Researcher: How does a small protein grip a surface where hydrophobic side chains lie among lysines, arginines and aspartates? That is the problem at this site on a polymerase nucleotidyl transferase domain-containing protein from unclassified Eubacteriales.

The target is: MDKKNIFEEINKLVNKIKQQFITEDIILFGSYAHGNPTENSDIDLCIIIGKNNLRKIEILKEIRRSLIKITTKSIDILVYDKDEFMERSALKSTFEYKIKNEGVKVG

The starting minibinder is: NLEEKKERVIERLVKEVKKGKLSLKDFELTKQVVMEADEEDVKMMMSIKSPEKLIAFLKTLAN

The two are predicted to dock like this:
């Protein structure tokens, strides 16, 4: 897949997420962020959600349900509160550190 | 069935404990998330191939 086409698709996904929820940040991570994707690679998105009253699992389900309508690719979603992400990504041994330092801000 | 799917996810977590990549405390937290999950949630968990990503996913839900 052409890199320009995938980022256009990712921008569509980002716009859809922002229509549903207030977000502090959206970070693309994994193979599409590092430039080694295959045709079967997941789109990996880390969403730092703004203030809301929903449980994370409810937010996750709503986002996943809306995104499968606009892309055929597999999408993996992680949802964090801002303080949670800041705390965990400050620790070099965590997965969140890798997302913060290796990921690409897309929204 | 749902219970079999939960057991498969839990077995993946046990493997990470044995590798020293998941603490016993975090195992108990993530296991509880799996035990309480419905079928839609477990299908999401099973679709996550990376152990690191799966653990991160489960830990965000345990808060």
């Amino acid at each position: 897949m052409d890199k320009k086409n995938i980022f256009e698709e990712i921008n569509k996904l980002v716009n859809k997420i922002k229509q549903q929820f207030i977000t502090e940040d959206i970070i693309l991570f994994g193979s599409y962020a590092h430039g080694n994707p295959t045709e079967n690679s997941d789109i990996d998105l880390c969403i730092i959600i703004g203030k809301n009253n929903l449980r994370k699992i409810e937010i996750l389900k709503e986002i996943r349900r809306s995104l499968i309508k606009i892309t055929t690719k597999s999408i993996d979603i992680l949802v964090y509160d801002k303080d949670e992400f800041m705390e965990r990504s400050a620790l070099k041994s965590t997965f969140e550190y890798k997302i913060k330092n290796e990921g690409v801000k897309v929204g | 069935n749902l219970e079999e799917k939960k057991e498969r996810v839990i077995e993946r977590l046990v493997k990470e404990v044995k590798k020293g990549k998941l603490s016993l405390k975090d195992f108990e937290l993530t296991k509880q998330v799996v035990m309480e999950a419905d079928e839609e949630d477990v299908k999401m968990m099973m679709s996550i191939k990376s152990p690191e990503k799966l653990i991160a996913f489960l830990k965000t839900l345990a808060n």

Modeller: All structures and binding outcomes here come from computation, not measurement. At the start, binder D38, E40 and D41 pair with target K61 and R65. On the binder's fourth helix, E52 pairs with target K98 and K53 with target D44 and D76, while F57, T60 and L61 cover a patch that includes target I57, L60, L78 and Y80.

Researcher: What happens with K to Q at position 59 and T to E at position 60?

Modeller: Predicted affinity decreases sharply. On the fourth helix, K59 only grazes target R88, but T60 rests on target Y80 and makes a backbone hydrogen bond to target K56. A charge may be unwelcome there, though this design has no reliable pose to show it.

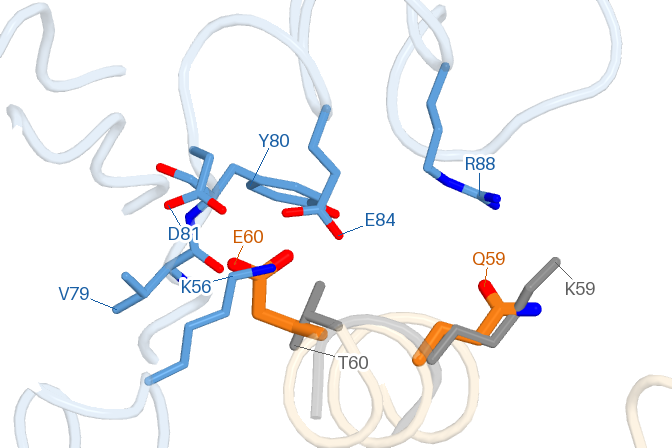
T to E at position 60 and K to Q at position 59, overlaid on the earlier pose, with old side chains gray, new ones orange, and target residues including K56, Y80 and R88 blue. Dashes in these pictures mark polar contacts in a single prediction; the text goes by what most predictions agree on, which may be fewer bonds.

Researcher: And D to M at position 38 with E to D at position 52?

Modeller: This is less likely to bind than the start, by the model. Methionine cannot keep the binder loop's salt bridge to target K61, and the shorter aspartate may struggle to reach target K98. The pose is uncertain, so both explanations are tentative.

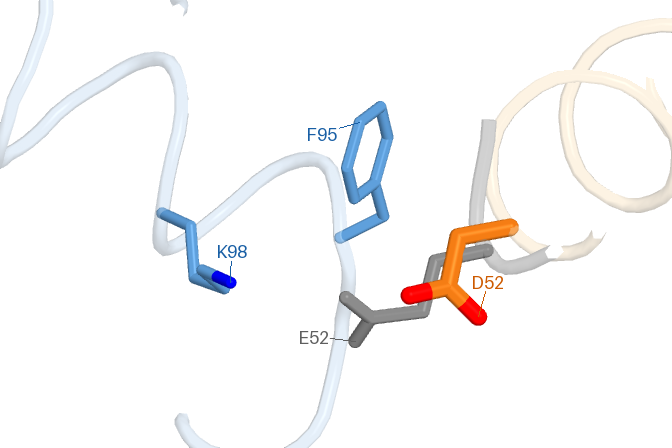
E to D at position 52, beside target F95 and K98.

Researcher: What about D to E at position 41, E to K at position 52 and K to R at position 53?

Modeller: Predicted affinity decreases. E41 keeps the bridge to target K61, but K52 loses hold of target F95 and K98, and R53 pairs with target D44 while losing D76. Reversing a charge beside a target lysine is a plausible cost.

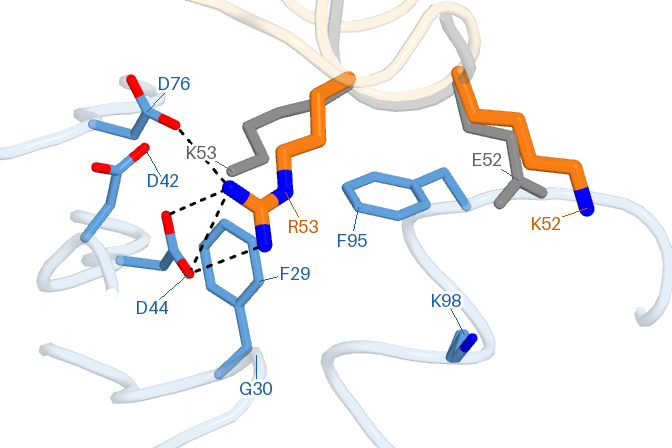
K to R at position 53 and E to K at position 52, near target D44, D76, F95 and K98.

Researcher: Suppose D to E at position 41 comes with F to W at position 57.

Modeller: Predicted affinity increases greatly, and this design becomes the current lead. Tryptophan keeps phenylalanine's contacts with target L60 and L78, reaches target I57, and hydrogen bonds to the backbone of target I77. Its broad ring and NH donor seem suited to a hydrophobic patch beside a strand. On the third helix, the longer E41 now lies against target K61 as well as pairing with it, so either change may contribute.

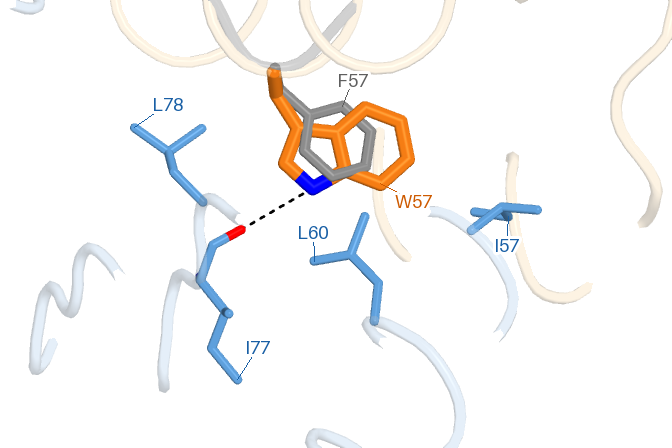
F to W at position 57, among target I57, L60, I77 and L78.

Researcher: From there, what about E to I at position 41, K to M at position 53 and T to H at position 60?

Modeller: The model makes binding much less likely. I41 loses the bridge to target K61, and M53 gives up bridges to target D42, D44 and D76 while reaching L78. Binder H60 and K49 gain polar contacts, but binder L61 lifts off target K56, I57 and L60. The losses apparently outweigh the gains, with no single cause isolated.

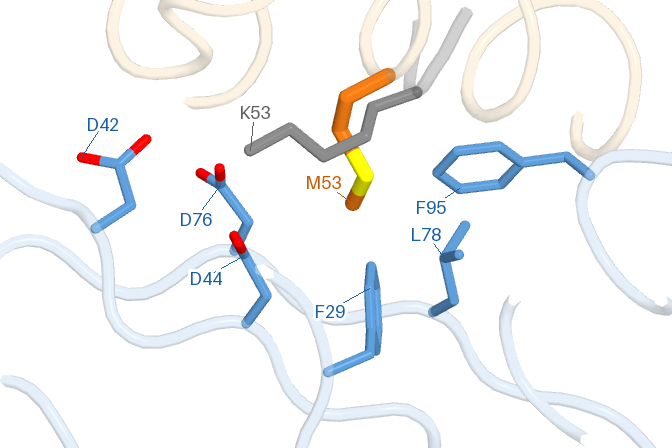
K to M at position 53, near target F29, D76, L78 and F95.

Researcher: How do E to H at position 40 and E to Y at position 52 fare?

Modeller: Predicted affinity decreases steeply. The binder gives up the acids that pair with target R65 and K98, and no dependable pose emerges. Rings probably cannot replace that charge pairing.

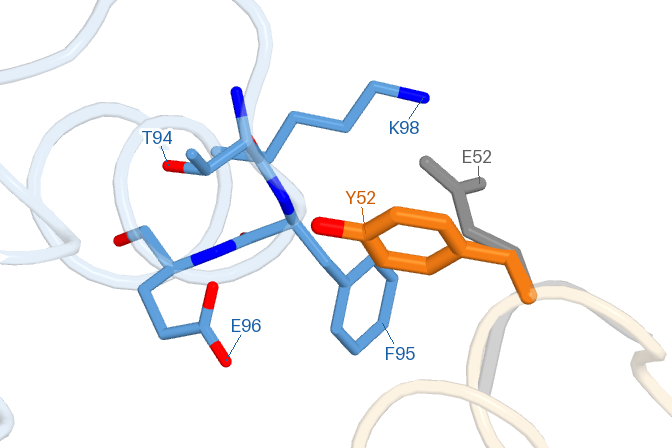
E to Y at position 52, overlaid on the earlier pose beside target F95 and K98.

Researcher: What of S to A at position 47 with T to M at position 60?

Modeller: Predicted affinity is essentially unchanged, so the current lead stays. Binder position 47 remains marginal to the interface. M60 keeps threonine's contacts and spreads onto target L60, L78 and V79, while binder K53 slips off target F29. The added packing brings no evident net benefit in this pair.

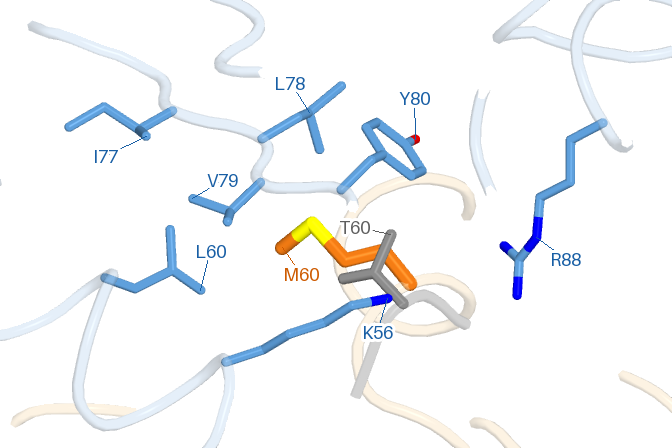
T to M at position 60, near target K56, L60, L78, V79 and Y80.

Researcher: And E to K at position 41 with I to F at position 48?

Modeller: Binding becomes far less likely, by the model. K41 puts a positive charge where an acid paired with target K61, and F48 enlarges a loop residue that only brushed target D76. Repulsion is a reasonable guess, but the binder cannot be placed with confidence.

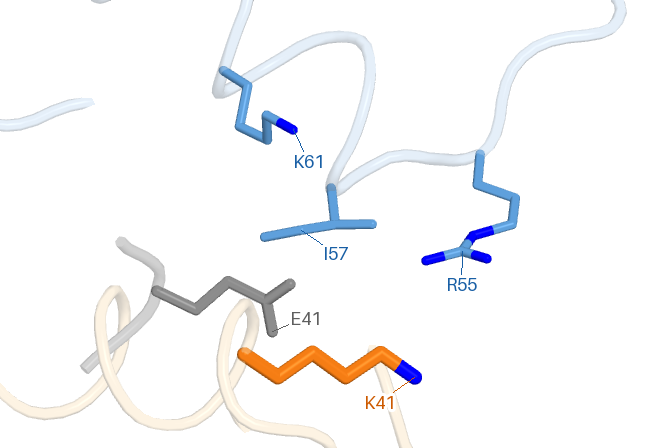
E to K at position 41, with target R55, I57 and K61.

Researcher: What follows from M to L at position 44 and L to Q at position 61?

Modeller: A large decrease in predicted affinity. On the third helix, L44 keeps target R64 but loses target K61. Polar Q61 touches only target I57, where leucine also covered K56 and L60, and binder W57 loses its hydrogen bond. Together the changes seem to loosen the hydrophobic centre of the interface.

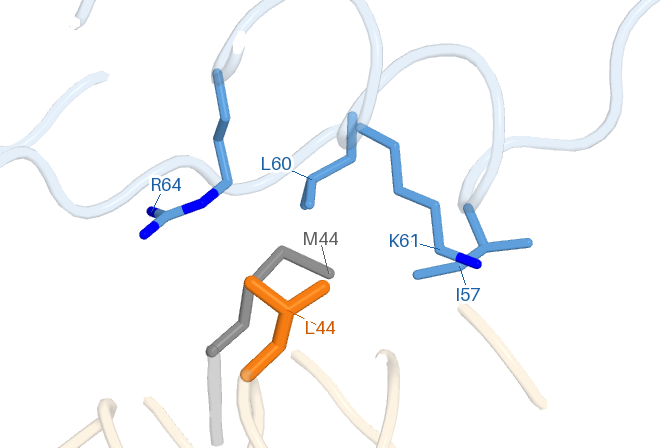
M to L at position 44, near target L60, K61 and R64.

Researcher: Consider E to Y at position 40 and E to F at position 41.

Modeller: Predicted affinity decreases markedly. Y40 hydrogen bonds to target R64, and F41 lies on target I57, L60 and K61, but their salt bridges to target R65 and K61 are gone. This basic helix appears to prefer opposite charges to extra aromatic surface.

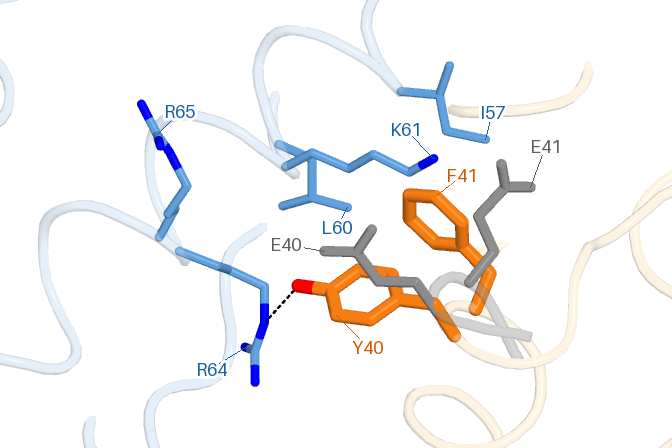
E to F at position 41 and E to Y at position 40, facing target I57, K61, R64 and R65.

Researcher: What about K to E at position 43, K to R at position 49 and T to M at position 60?

Modeller: Predicted affinity increases, and all three changes enter the current lead. Where K49 had no stable partner, R49 reaches from its loop to target D42 and the backbone of target N40, as suits arginine's charge and multiple donors. M60 extends across target L60, L78 and V79, and E43 just skims target R64. Since methionine brought no net gain in its earlier pairing, R49 is a plausible contributor, though it is not isolated.

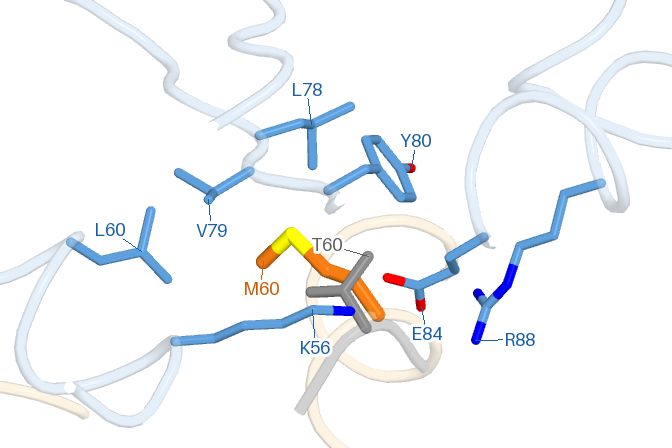
T to M at position 60, among target K56, L60, L78, V79 and Y80.

Researcher: On that design, what do E to A at position 40 and R to M at position 49 do?

Modeller: They make it much less likely to bind, by the model. A40 cannot pair with target R65, and M49 lets go of target N40 and D42. Removing polar anchors from two binder loops probably explains the drop.

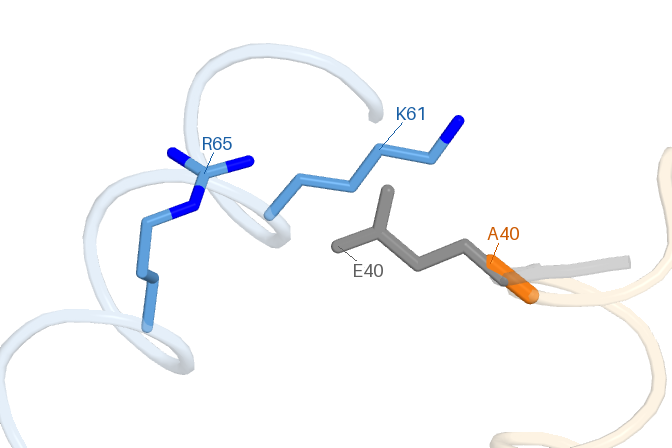
E to A at position 40, beside target K61 and R65.

Researcher: And E to Y at position 40, E to N at position 41 and W to L at position 57?

Modeller: Predicted affinity decreases greatly. Y40 and N41 make no bridges to target R65 and K61. The smaller L57 touches only target L78 and has no side-chain donor for target I77, while binder M60 and L61 both leave target L60. Charge pairing and packing seem to suffer together.

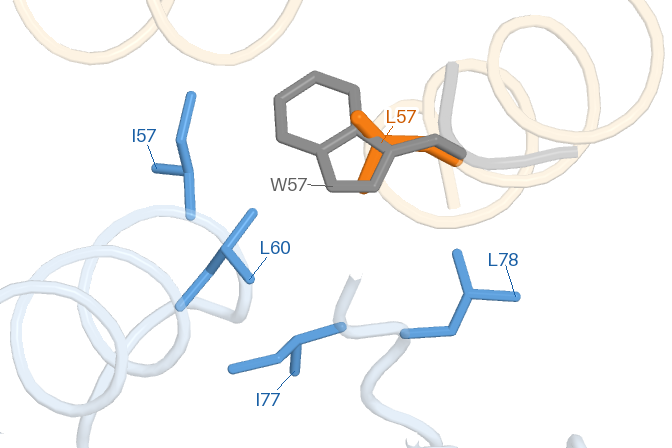
W to L at position 57, with target I57, L60, I77 and L78.

Researcher: How about E to P at position 43 and K to L at position 53?

Modeller: This design is more likely to bind, by the model, and becomes the current lead. P43, like the glutamate, hardly meets target R64. L53 gives up lysine's bridges to target D42, D44 and D76, and nestles against target F29, D76, L78 and F95. Leucine may fill this partly hydrophobic spot without the cost of stripping water from a charge, although proline could also matter by shaping the third helix.

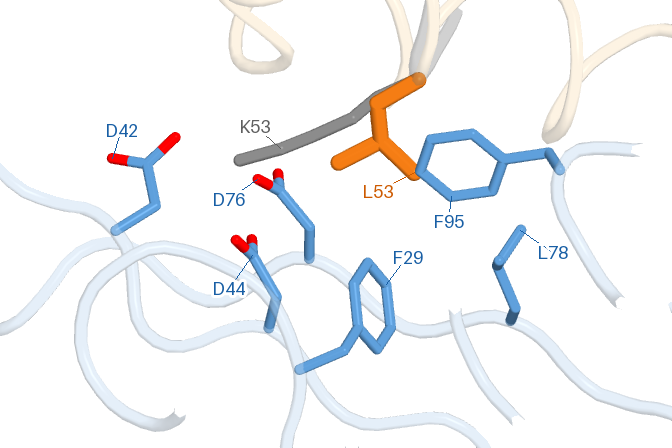
K to L at position 53, among target F29, D44, D76, L78 and F95.

Researcher: What comes of D to E at position 38 with M to Y at position 44?

Modeller: Predicted affinity decreases substantially. E38 still pairs with target K61, but Y44 loses methionine's contact with that lysine, and binder E40 switches its bridge from target R65 to K61. A rigid ring may fit here less well than flexible methionine, or the longer acid may disturb the charge pairing.

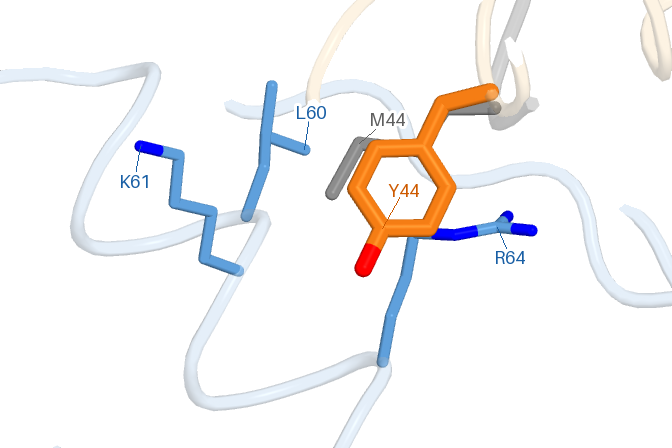
M to Y at position 44, beside target L60, K61 and R64.

Researcher: And R to A at position 49 with M to F at position 60?

Modeller: By the model, binding is far less likely. Alanine removes the side chain that reached target N40, and phenylalanine may be too bulky for methionine's place between target K56 and Y80. Without a trustworthy pose, the cause stays open.

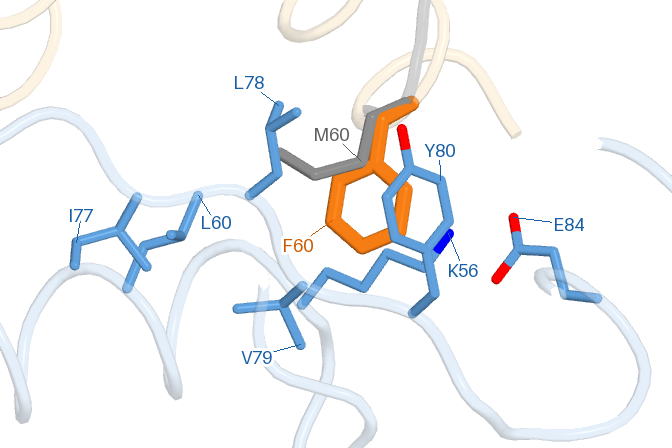
M to F at position 60, overlaid on the earlier pose near target K56, L78, V79 and Y80.

Researcher: Take E to L at position 41, R to Y at position 49 and M to G at position 60.

Modeller: There is a steep decrease in predicted affinity. L41 loses target K61, Y49 loses target N40, and G60 keeps only the backbone hydrogen bond to target K56. Each change removes contacts, and glycine may also weaken the binder's helix.

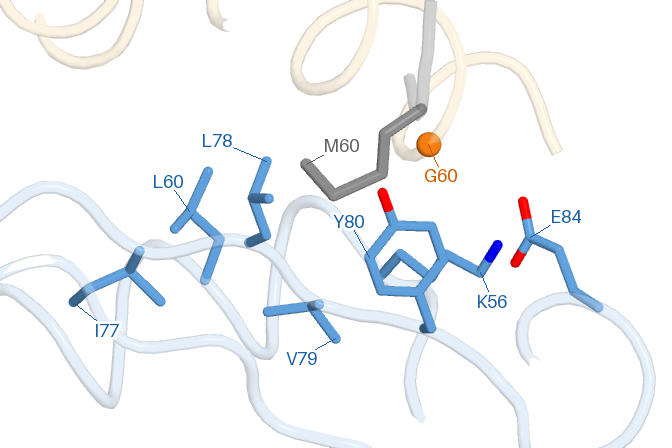
M to G at position 60, with target K56, L78, V79 and Y80.

Researcher: What about R to K at position 49 and L to Q at position 61?

Modeller: Predicted affinity decreases sharply. Lysine keeps the charge but may miss arginine's bond to target N40, and glutamine puts a polar amide where leucine covered target K56, I57 and L60. The pose is unresolved. Both designs containing Q61 fare badly, which suggests a need for hydrophobicity there, though neither changes it alone.

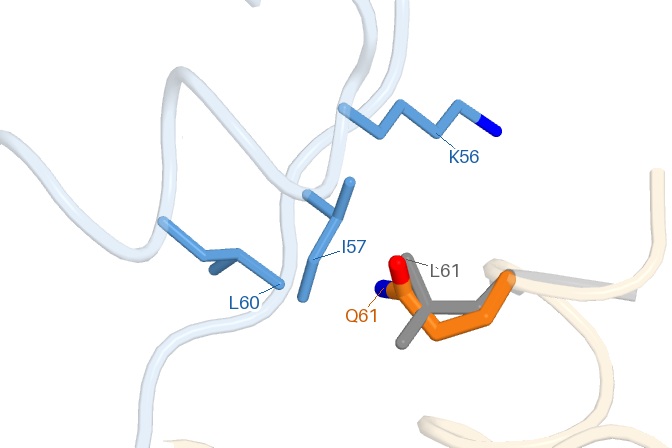
L to Q at position 61, overlaid on the earlier pose beside target K56, I57 and L60.

Researcher: Which design comes out best overall?

Modeller: The one carrying E41, P43, R49, L53, W57 and M60. Its predicted affinity is far above that of the start, and its interface is modelled with confidence.

Its sequence is: NLEEKKERVIERLVKEVKKGKLSLKDFELTKQVVMEADEEEVPMMMSIRSPELLIAWLKMLAN

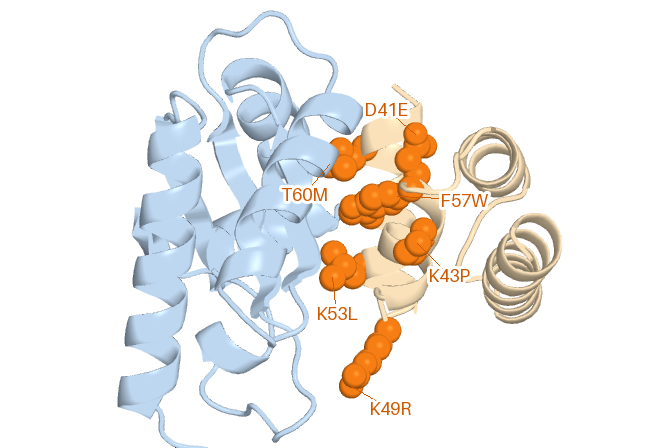
The whole final complex, with the target pale blue, the binder pale orange, and side chains that differ from the start as orange spheres.

Researcher: So what does this target want from a binder?

Modeller: The predictions favor a hydrophobic face on the binder's fourth helix. That means leucine at 53 against target F29 and F95, tryptophan at 57 covering target L60 and L78 while bonding to the I77 backbone, methionine at 60 along target L78 to Y80, and leucine at 61 against the target helix. Flexible methionine at binder position 44 adds packing against target K61 and R64.

Around that face, they favor binder acids at 38, 40 and 41 for target K61 and R65, glutamate at 52 for target K98, and arginine at 49 for the target's N40 loop. They argue against removing or reversing those acids, shrinking 57, making 61 polar, or putting a ring at 44 or 60. Because the changes come in groups, each preference is an inference, but the pattern favors keeping salt bridges to the target's basic residues, while those from binder position 53 to its aspartates can give way to hydrophobic packing.